# Design review: a nanobody against a Thalassomonas type III secretion chaperone

Target, a type III secretion system chaperone from Thalassomonas: MMLTSSLNDLLATLCQRQGWQPITADERGYFKLRLDNIALTLFTQGDLLLMDSPVLELSKDVQQRWYQQNKVLQLMSVNPDLAQFSTYYCEQQEQLCLYNTLPSELLDIRDFEASLASFVDGIEWINNQLLN

Starting binder, a 117-residue nanobody: QVQLQESGGGLVQAGGSLRLSCAASGSISSFKSMGWYRQAPGKQRELVAVIARSLTYYADSVKGRFTISRDNAKNTVYLQMDSLRPEDTAVYYCNAYRGALSGGDYWGQGTQVTVSS

Folding the sequences together gives this model.
Amino acid sequence: MMLTSSLNDLLATLCQRQGWQPITADERGYFKLRLDNIALTLFTQGDLLLMDSPVLELSKDVQQRWYQQNKVLQLMSVNPDLAQFSTYYCEQQEQLCLYNTLPSELLDIRDFEASLASFVDGIEWINNQLLN
Amino acid sequence: QVQLQESGGGLVQAGGSLRLSCAASGSISSFKSMGWYRQAPGKQRELVAVIARSLTYYADSVKGRFTISRDNAKNTVYLQMDSLRPEDTAVYYCNAYRGALSGGDYWGQGTQVTVSS
Repeated sequence: MMLTSSLNDLLATLCQRQGWQPITADERGYFKLRLDNIALTLFTQGDLLLMDSPVLELSKDVQQRWYQQNKVLQLMSVNPDLAQFSTYYCEQQEQLCLYNTLPSELLDIRDFEASLASFVDGIEWINNQLLN
Repeated sequence: QVQLQESGGGLVQAGGSLRLSCAASGSISSFKSMGWYRQAPGKQRELVAVIARSLTYYADSVKGRFTISRDNAKNTVYLQMDSLRPEDTAVYYCNAYRGALSGGDYWGQGTQVTVSS
């Protein structure tokens, strides 16, 4: 089995362990799952595994959008648990998204589950801070 | 530094129950996953249960009898052990895992569980 197919195997194991229906890729190669009410998109690019989730729908007002983006960046700078994550702006959906890249060797199921938990923790923490 | 302290072990008759607790120094929410392992004399340490947020896993030998849970407010992870059998006799170790690149595993000192027939 090639390294680039490990996400499919990890998800199959995860679903088996949780008693979930199998998760399969859509036509674009994206896997969708929900952990604790947080929607996640998972996919591969080469031998990288990526996790992606929206954190903030951005305002159409330019000044408010700048404030929103800076607020999220400030939050990420003060929480070391978020240091491995990145943000990007999806202009088409007008959303600021958080993503994590796992560029090293393929993860075993323990590392995969821990990475999912860490990512959801980060998203929930950011969301919680944005309410205040 | 993170320290893990197990409690709740002891001697119990077959068919009985015990609840193991693992209190962590520092925030339990900073760990990606927490779990319980056990080691019987002359055997290798084996996974019993693991929890990462709502994701759980149990070894086949304990599935349906043991329940892992986590209380972040009390900084504690629990293992409820029901319908105990003599083959459950072992030292039970609490484990906290941050990921291979983030410090790896942290282990408690273990608590003895002995199930008499």

The site on the target was largely helical. Arg17 and Gln18 lay in one helical stretch, while another ran from Arg110 to Glu124, mixing acidic and small nonpolar side chains. Loops contributed Trp20, Asp36 and Asp108. Numbering is sequential along each chain and follows no antibody scheme.

All structures and outcomes were computed, and none was confirmed by experiment.

## 1. Tyrosine 97 to phenylalanine

This CDR3 mutant was predicted to bind about as well as the starting design. Phe97 still lay against target Arg110, Asp111 and Ala114, but lacked the hydroxyl that had hydrogen-bonded to Asp111. That bond apparently added little, and the swap was not kept.

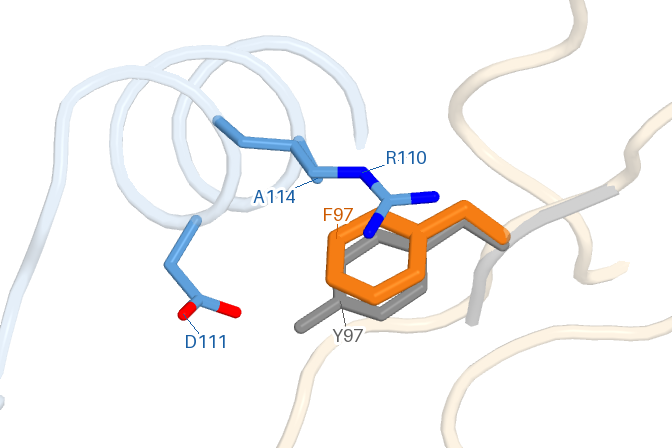
Tyrosine 97 to phenylalanine, with the old side chain gray, the new one orange, and target Arg110, Asp111 and Ala114 blue. The close-ups each come from a single predicted structure, whose polar contacts are dashed; the text goes by what most predictions agree on, which may be fewer bonds.

## 2. Valine 50 to tyrosine

With this CDR2 swap, the target was expected to be held more tightly. Valine had only grazed target Arg17, whereas tyrosine hydrogen-bonded to Arg17 and Glu113 and rested against Arg110 and Glu113. The binder's framework Tyr37 also gained a hydrogen bond to target Arg110. A polar group seemed to suit this charged patch, and Tyr50 was carried forward.

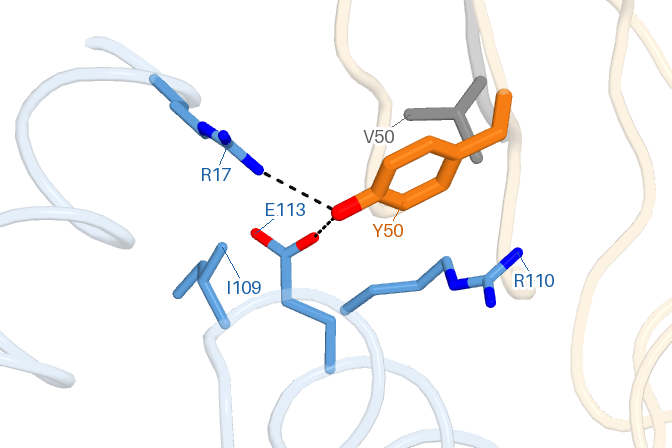
Valine 50 to tyrosine, with target Arg17, Ile109, Arg110 and Glu113.

## 3. Tyrosine 50 to lysine and asparagine 95 to serine

The prediction for this pair was sharply reduced binding. Tyr50 had linked target Arg17 and Glu113, while CDR3 Asn95 had only brushed target Arg110. The mutant could not be placed reliably, so its contacts offered no explanation. Lysine may have been repelled by those arginines, but neither swap was isolated, and both were dropped.

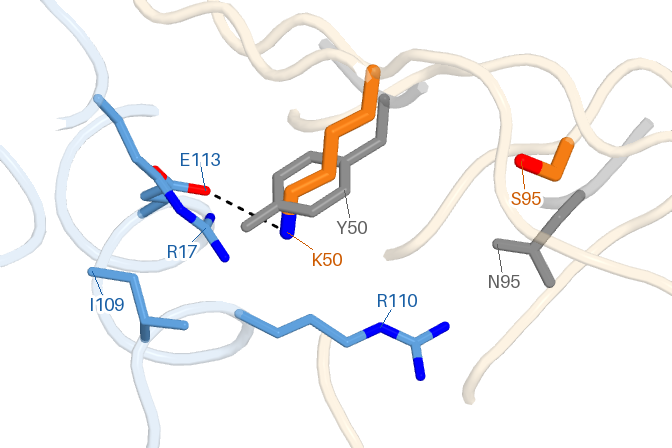
Tyrosine 50 to lysine and asparagine 95 to serine, with target Arg17, Arg110 and Glu113.

## 4. Tyrosine 57 to tryptophan and tyrosine 97 to arginine

This mutant's affinity was estimated to be higher than that of the best design so far. In CDR2, Trp57 lay against target Arg17 as tyrosine had. Arg97 traded a hydrogen bond to target Asp111 for salt bridges to Asp108 and Asp111, despite touching the similarly charged Arg110.

Binder Lys32 gained a salt bridge to target Asp121. At target Arg110, binder Ser33 gained packing and a hydrogen bond, while binder Asp105 lost its salt bridge. Pairing with the target's acids plausibly helped, though neither swap could be credited alone. Both were kept.

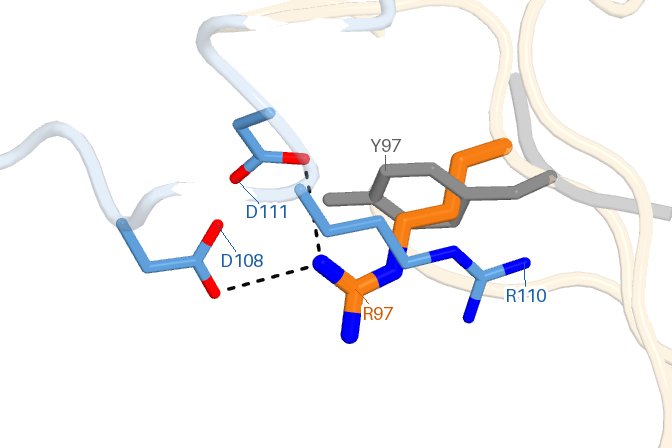
Tyrosine 97 to arginine, with target Asp108, Arg110 and Asp111.

## 5. Methionine 34 to isoleucine and tyrosine 50 to phenylalanine

Against the best design so far, predicted binding was far worse. CDR1 position 34 gave up only a marginal contact with target Arg110. Phe50 kept tyrosine's packing but lost its hydrogen bonds to target Arg17 and Glu113, and binder Ala100 lost a backbone hydrogen bond to target Ser115. The missing hydroxyl was a likely cause, though Ile34 may have contributed. Neither swap was retained.

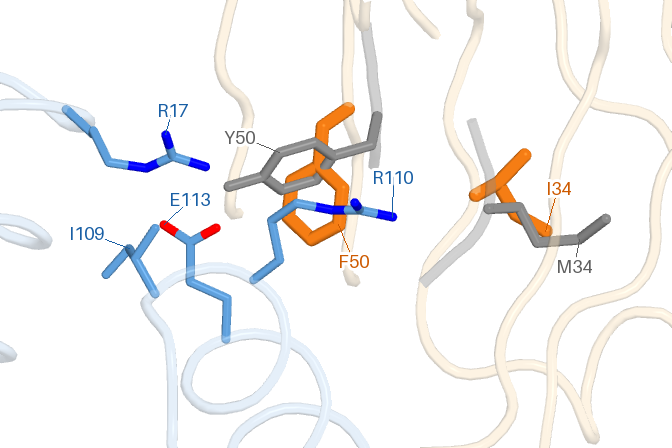
Tyrosine 50 to phenylalanine and methionine 34 to isoleucine, with target Arg17, Arg110 and Glu113.

## 6. Serine 33 to arginine

This CDR1 swap was expected to loosen the hold on the target greatly. Serine had hydrogen-bonded to target Arg110. Arginine reached target Asp111 for a salt bridge, but put positive charge beside Arg110, which also lost its hydrogen bond with binder Asn95. Repulsion and bulk probably outweighed the new bridge, and Ser33 stayed.

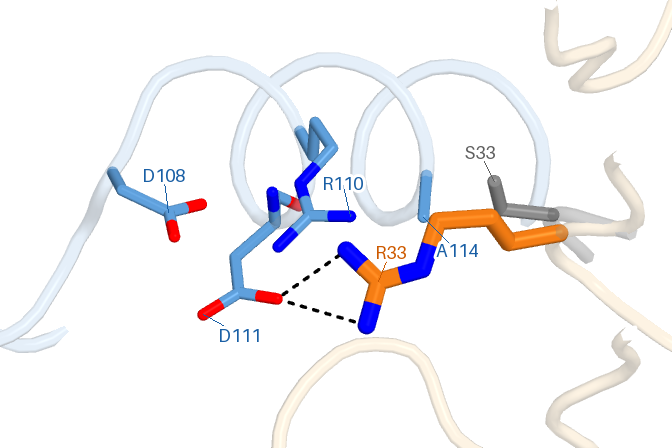
Serine 33 to arginine, with target Asp108, Arg110, Asp111 and Ala114.

## 7. Serine 30 to glycine and tryptophan 57 to isoleucine

The prediction here was a large loss of binding. CDR1 position 30 made no lasting target contact in either form. Ile57 still touched target Arg17 and added Ile109, Arg110 and Glu113, but binder Ser33 let go of target Arg110, and binder Lys32 of target Ala114. Those CDR1 losses may have mattered more than the added packing, whether they arose from glycine's flexibility or from removing the aromatic ring. Both swaps were discarded.

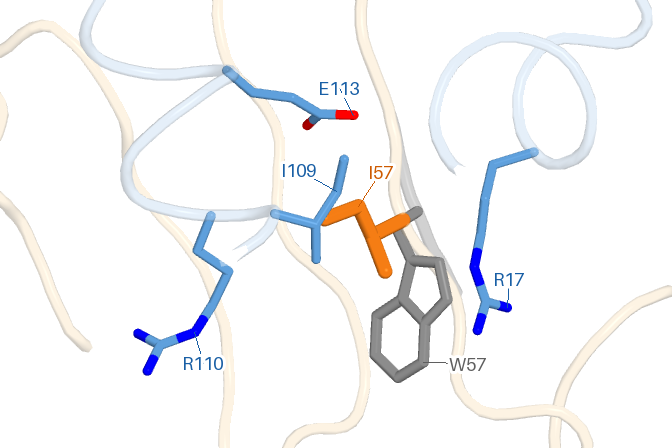
Tryptophan 57 to isoleucine, with target Arg17, Ile109, Arg110 and Glu113.

## 8. Arginine 53 to leucine

Estimated affinity fell far below that of the best design so far. In CDR2, Arg53 had formed salt bridges with target Asp36, Asp121 and Glu124. Leucine preserved contact with target Ala117 and Val120 and added Leu35, but could not pair with the acids. Nonpolar packing seemed a poor substitute, and Arg53 remained.

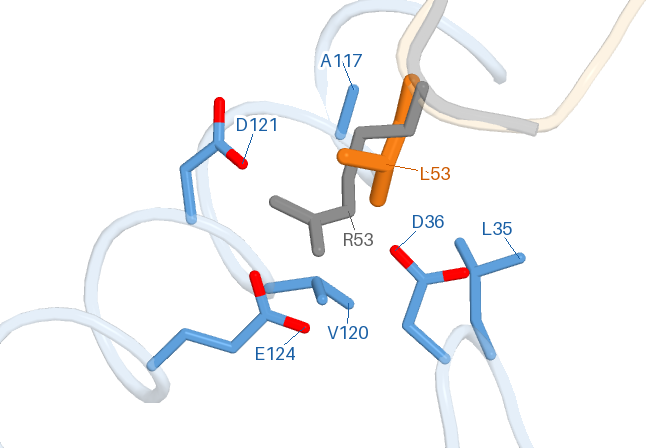
Arginine 53 to leucine, with target Leu35, Asp36, Ala117, Val120, Asp121 and Glu124.

## 9. Tyrosine 50 to phenylalanine and threonine 56 to alanine

This CDR2 mutant was predicted to bind far worse than the best design so far, and was set aside. Ala56 preserved the backbone hydrogen bond to target Gln18. Phe50 again lost the bonds to target Arg17 and Glu113, and binder Ser33 disengaged from target Arg110. A second setback involving phenylalanine pointed toward the hydroxyl, although that swap was never made alone.

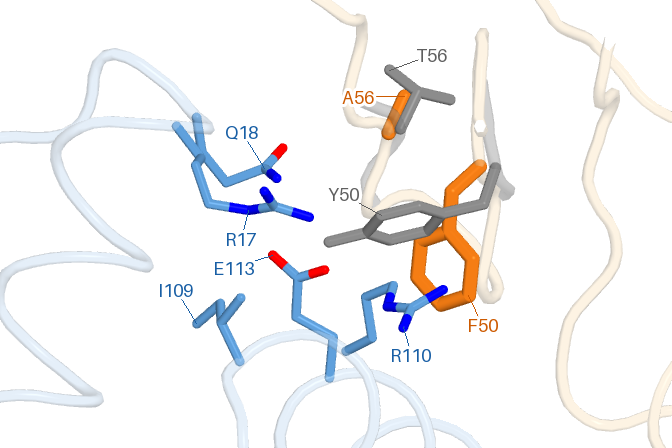
Tyrosine 50 to phenylalanine and threonine 56 to alanine, with target Arg17, Gln18, Arg110 and Glu113.

## 10. Serine 33 to asparagine

With asparagine here, the target was expected to be held about equally tightly. Asn33 maintained the hydrogen bond to target Arg110, added one to its backbone, and touched target Ala114. The position seemed to tolerate a modest, neutral polar residue, but the extra contacts brought no clear advantage. Ser33 was retained.

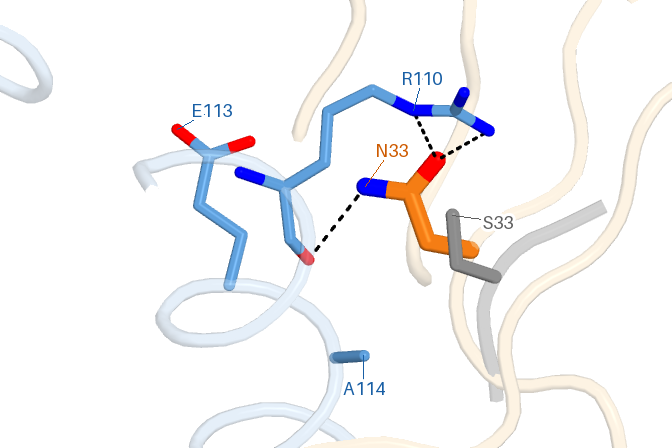
Serine 33 to asparagine, with target Arg110, Glu113 and Ala114.

## 11. Tyrosine 50 to tryptophan

The computed verdict was much weaker binding. Tryptophan leaned on target Arg110 but made neither of tyrosine's hydrogen bonds to Arg17 and Glu113. Binder Ser33 and Asn95 also lost theirs to target Arg110. The larger ring probably disrupted this polar network, and the swap was dropped.

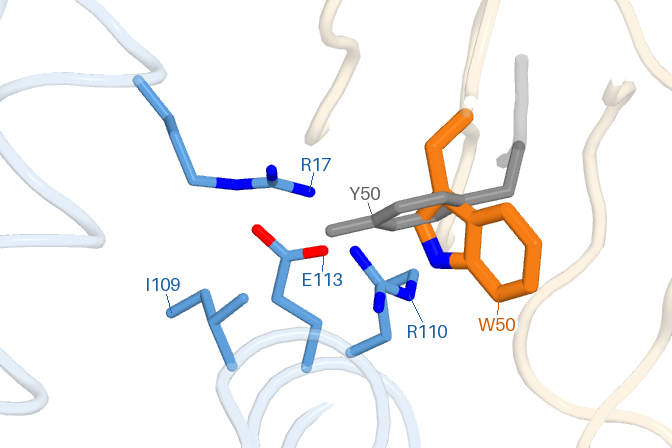
Tyrosine 50 to tryptophan, with target Arg17, Ile109, Arg110 and Glu113.

## 12. Arginine 53 to lysine

Affinity was estimated to be far lower than that of the best design so far. The contacts did not explain this, since lysine kept the packing and the salt bridges to target Asp36, Asp121 and Glu124. Arginine's broad guanidinium group may have engaged several acids with better geometry. Arg53 stayed.

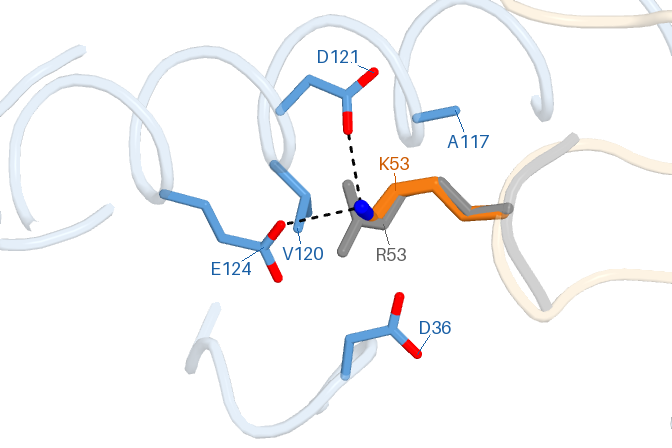
Arginine 53 to lysine, with target Asp36, Ala117, Val120, Asp121 and Glu124.

## 13. Tyrosine 50 to serine

Compared with the best design so far, this mutant was predicted to bind better. Serine kept the hydrogen bond to target Arg17 and gave up tyrosine's contacts with Arg110 and Glu113, while binder Ala52 settled against target Glu113. Across the residues tried here, the likeliest reading was that a hydroxyl reaching Arg17 mattered and the ring was dispensable. Ser50 was carried forward.

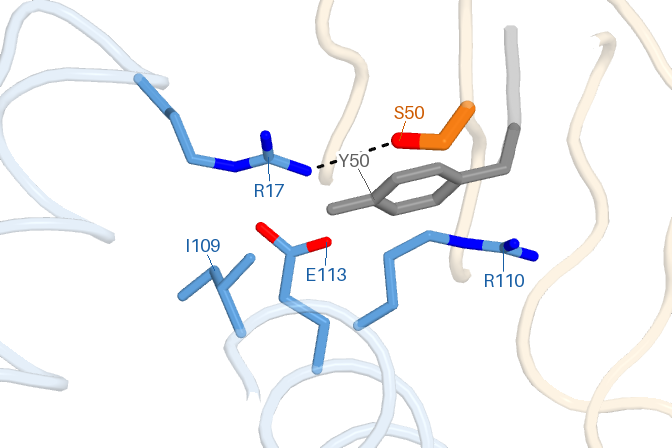
Tyrosine 50 to serine, with target Arg17, Ile109, Arg110 and Glu113.

## 14. Leucine 101 to phenylalanine

This CDR3 swap was expected to leave the hold on the target about the same. Phenylalanine kept leucine's contact with target Pro103 and extended to Leu102. Either hydrophobic side chain appeared adequate for this patch, and Leu101 remained.

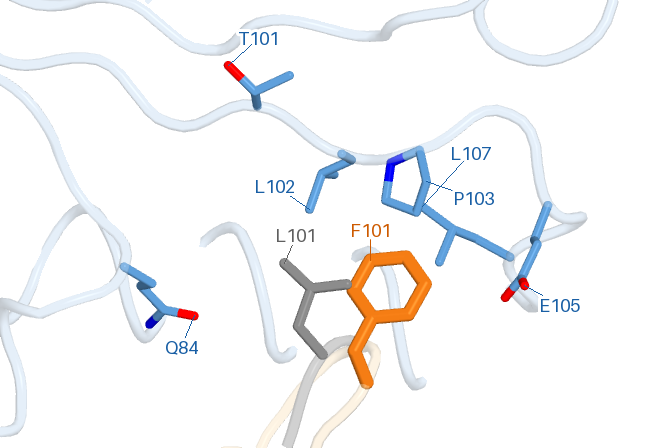
Leucine 101 to phenylalanine, with target Thr101, Leu102, Pro103 and their neighbors.

## 15. Glycine 35 to arginine and leucine 101 to serine

The prediction was a steep drop in binding. CDR1 Gly35 had skimmed target Arg110 and binder Leu101 had rested on target Pro103, but neither replacement made a stable contact. Binder Ser33 and Tyr37 also lost their hydrogen bonds to target Arg110. Crowding by the new arginine, lost hydrophobic contact, or both could have been responsible. Neither swap was kept.

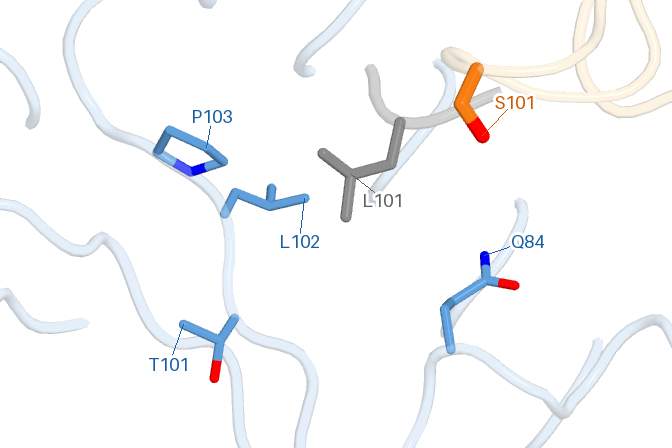
Leucine 101 to serine, with target Gln84, Thr101, Leu102 and Pro103.

## The resulting design

The best design overall came from mutant 13 and differed from the start by valine 50 to serine, tyrosine 57 to tryptophan and tyrosine 97 to arginine. It was predicted to bind far better than the start, with a confidently modelled interface.

Final sequence: QVQLQESGGGLVQAGGSLRLSCAASGSISSFKSMGWYRQAPGKQRELVASIARSLTWYADSVKGRFTISRDNAKNTVYLQMDSLRPEDTAVYYCNARRGALSGGDYWGQGTQVTVSS

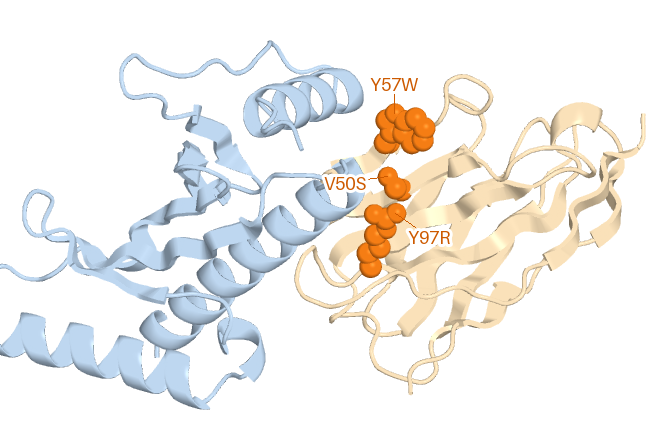
The final complex, with the target pale blue, the binder pale orange and the changed side chains as orange spheres.

## What this target wants

The predictions favored a binder anchored through CDR2. Position 53 needed arginine facing target Asp36, Asp121 and Glu124, and even lysine fell far short. Position 50 did best with a hydroxyl reaching target Arg17, serine ahead of tyrosine. Binder Leu55 sat against target Leu14, Trp20 and Leu35, though it was never varied. Trp57 against target Arg17 and Arg97 beside target Asp108 and Asp111 were favored as a pair.

Around target Arg110, the predictions favored neutral hydrogen-bonding partners: serine or asparagine at binder position 33, alongside Tyr37 and Asn95. Binder position 101 accepted leucine or phenylalanine against target Pro103. The changes to avoid were replacing Arg53, placing arginine at 33, and putting a ring without a hydroxyl at 50. Lysine at 50, arginine at 35, isoleucine at 57 and serine at 101 were also suspect, but appeared only in paired swaps.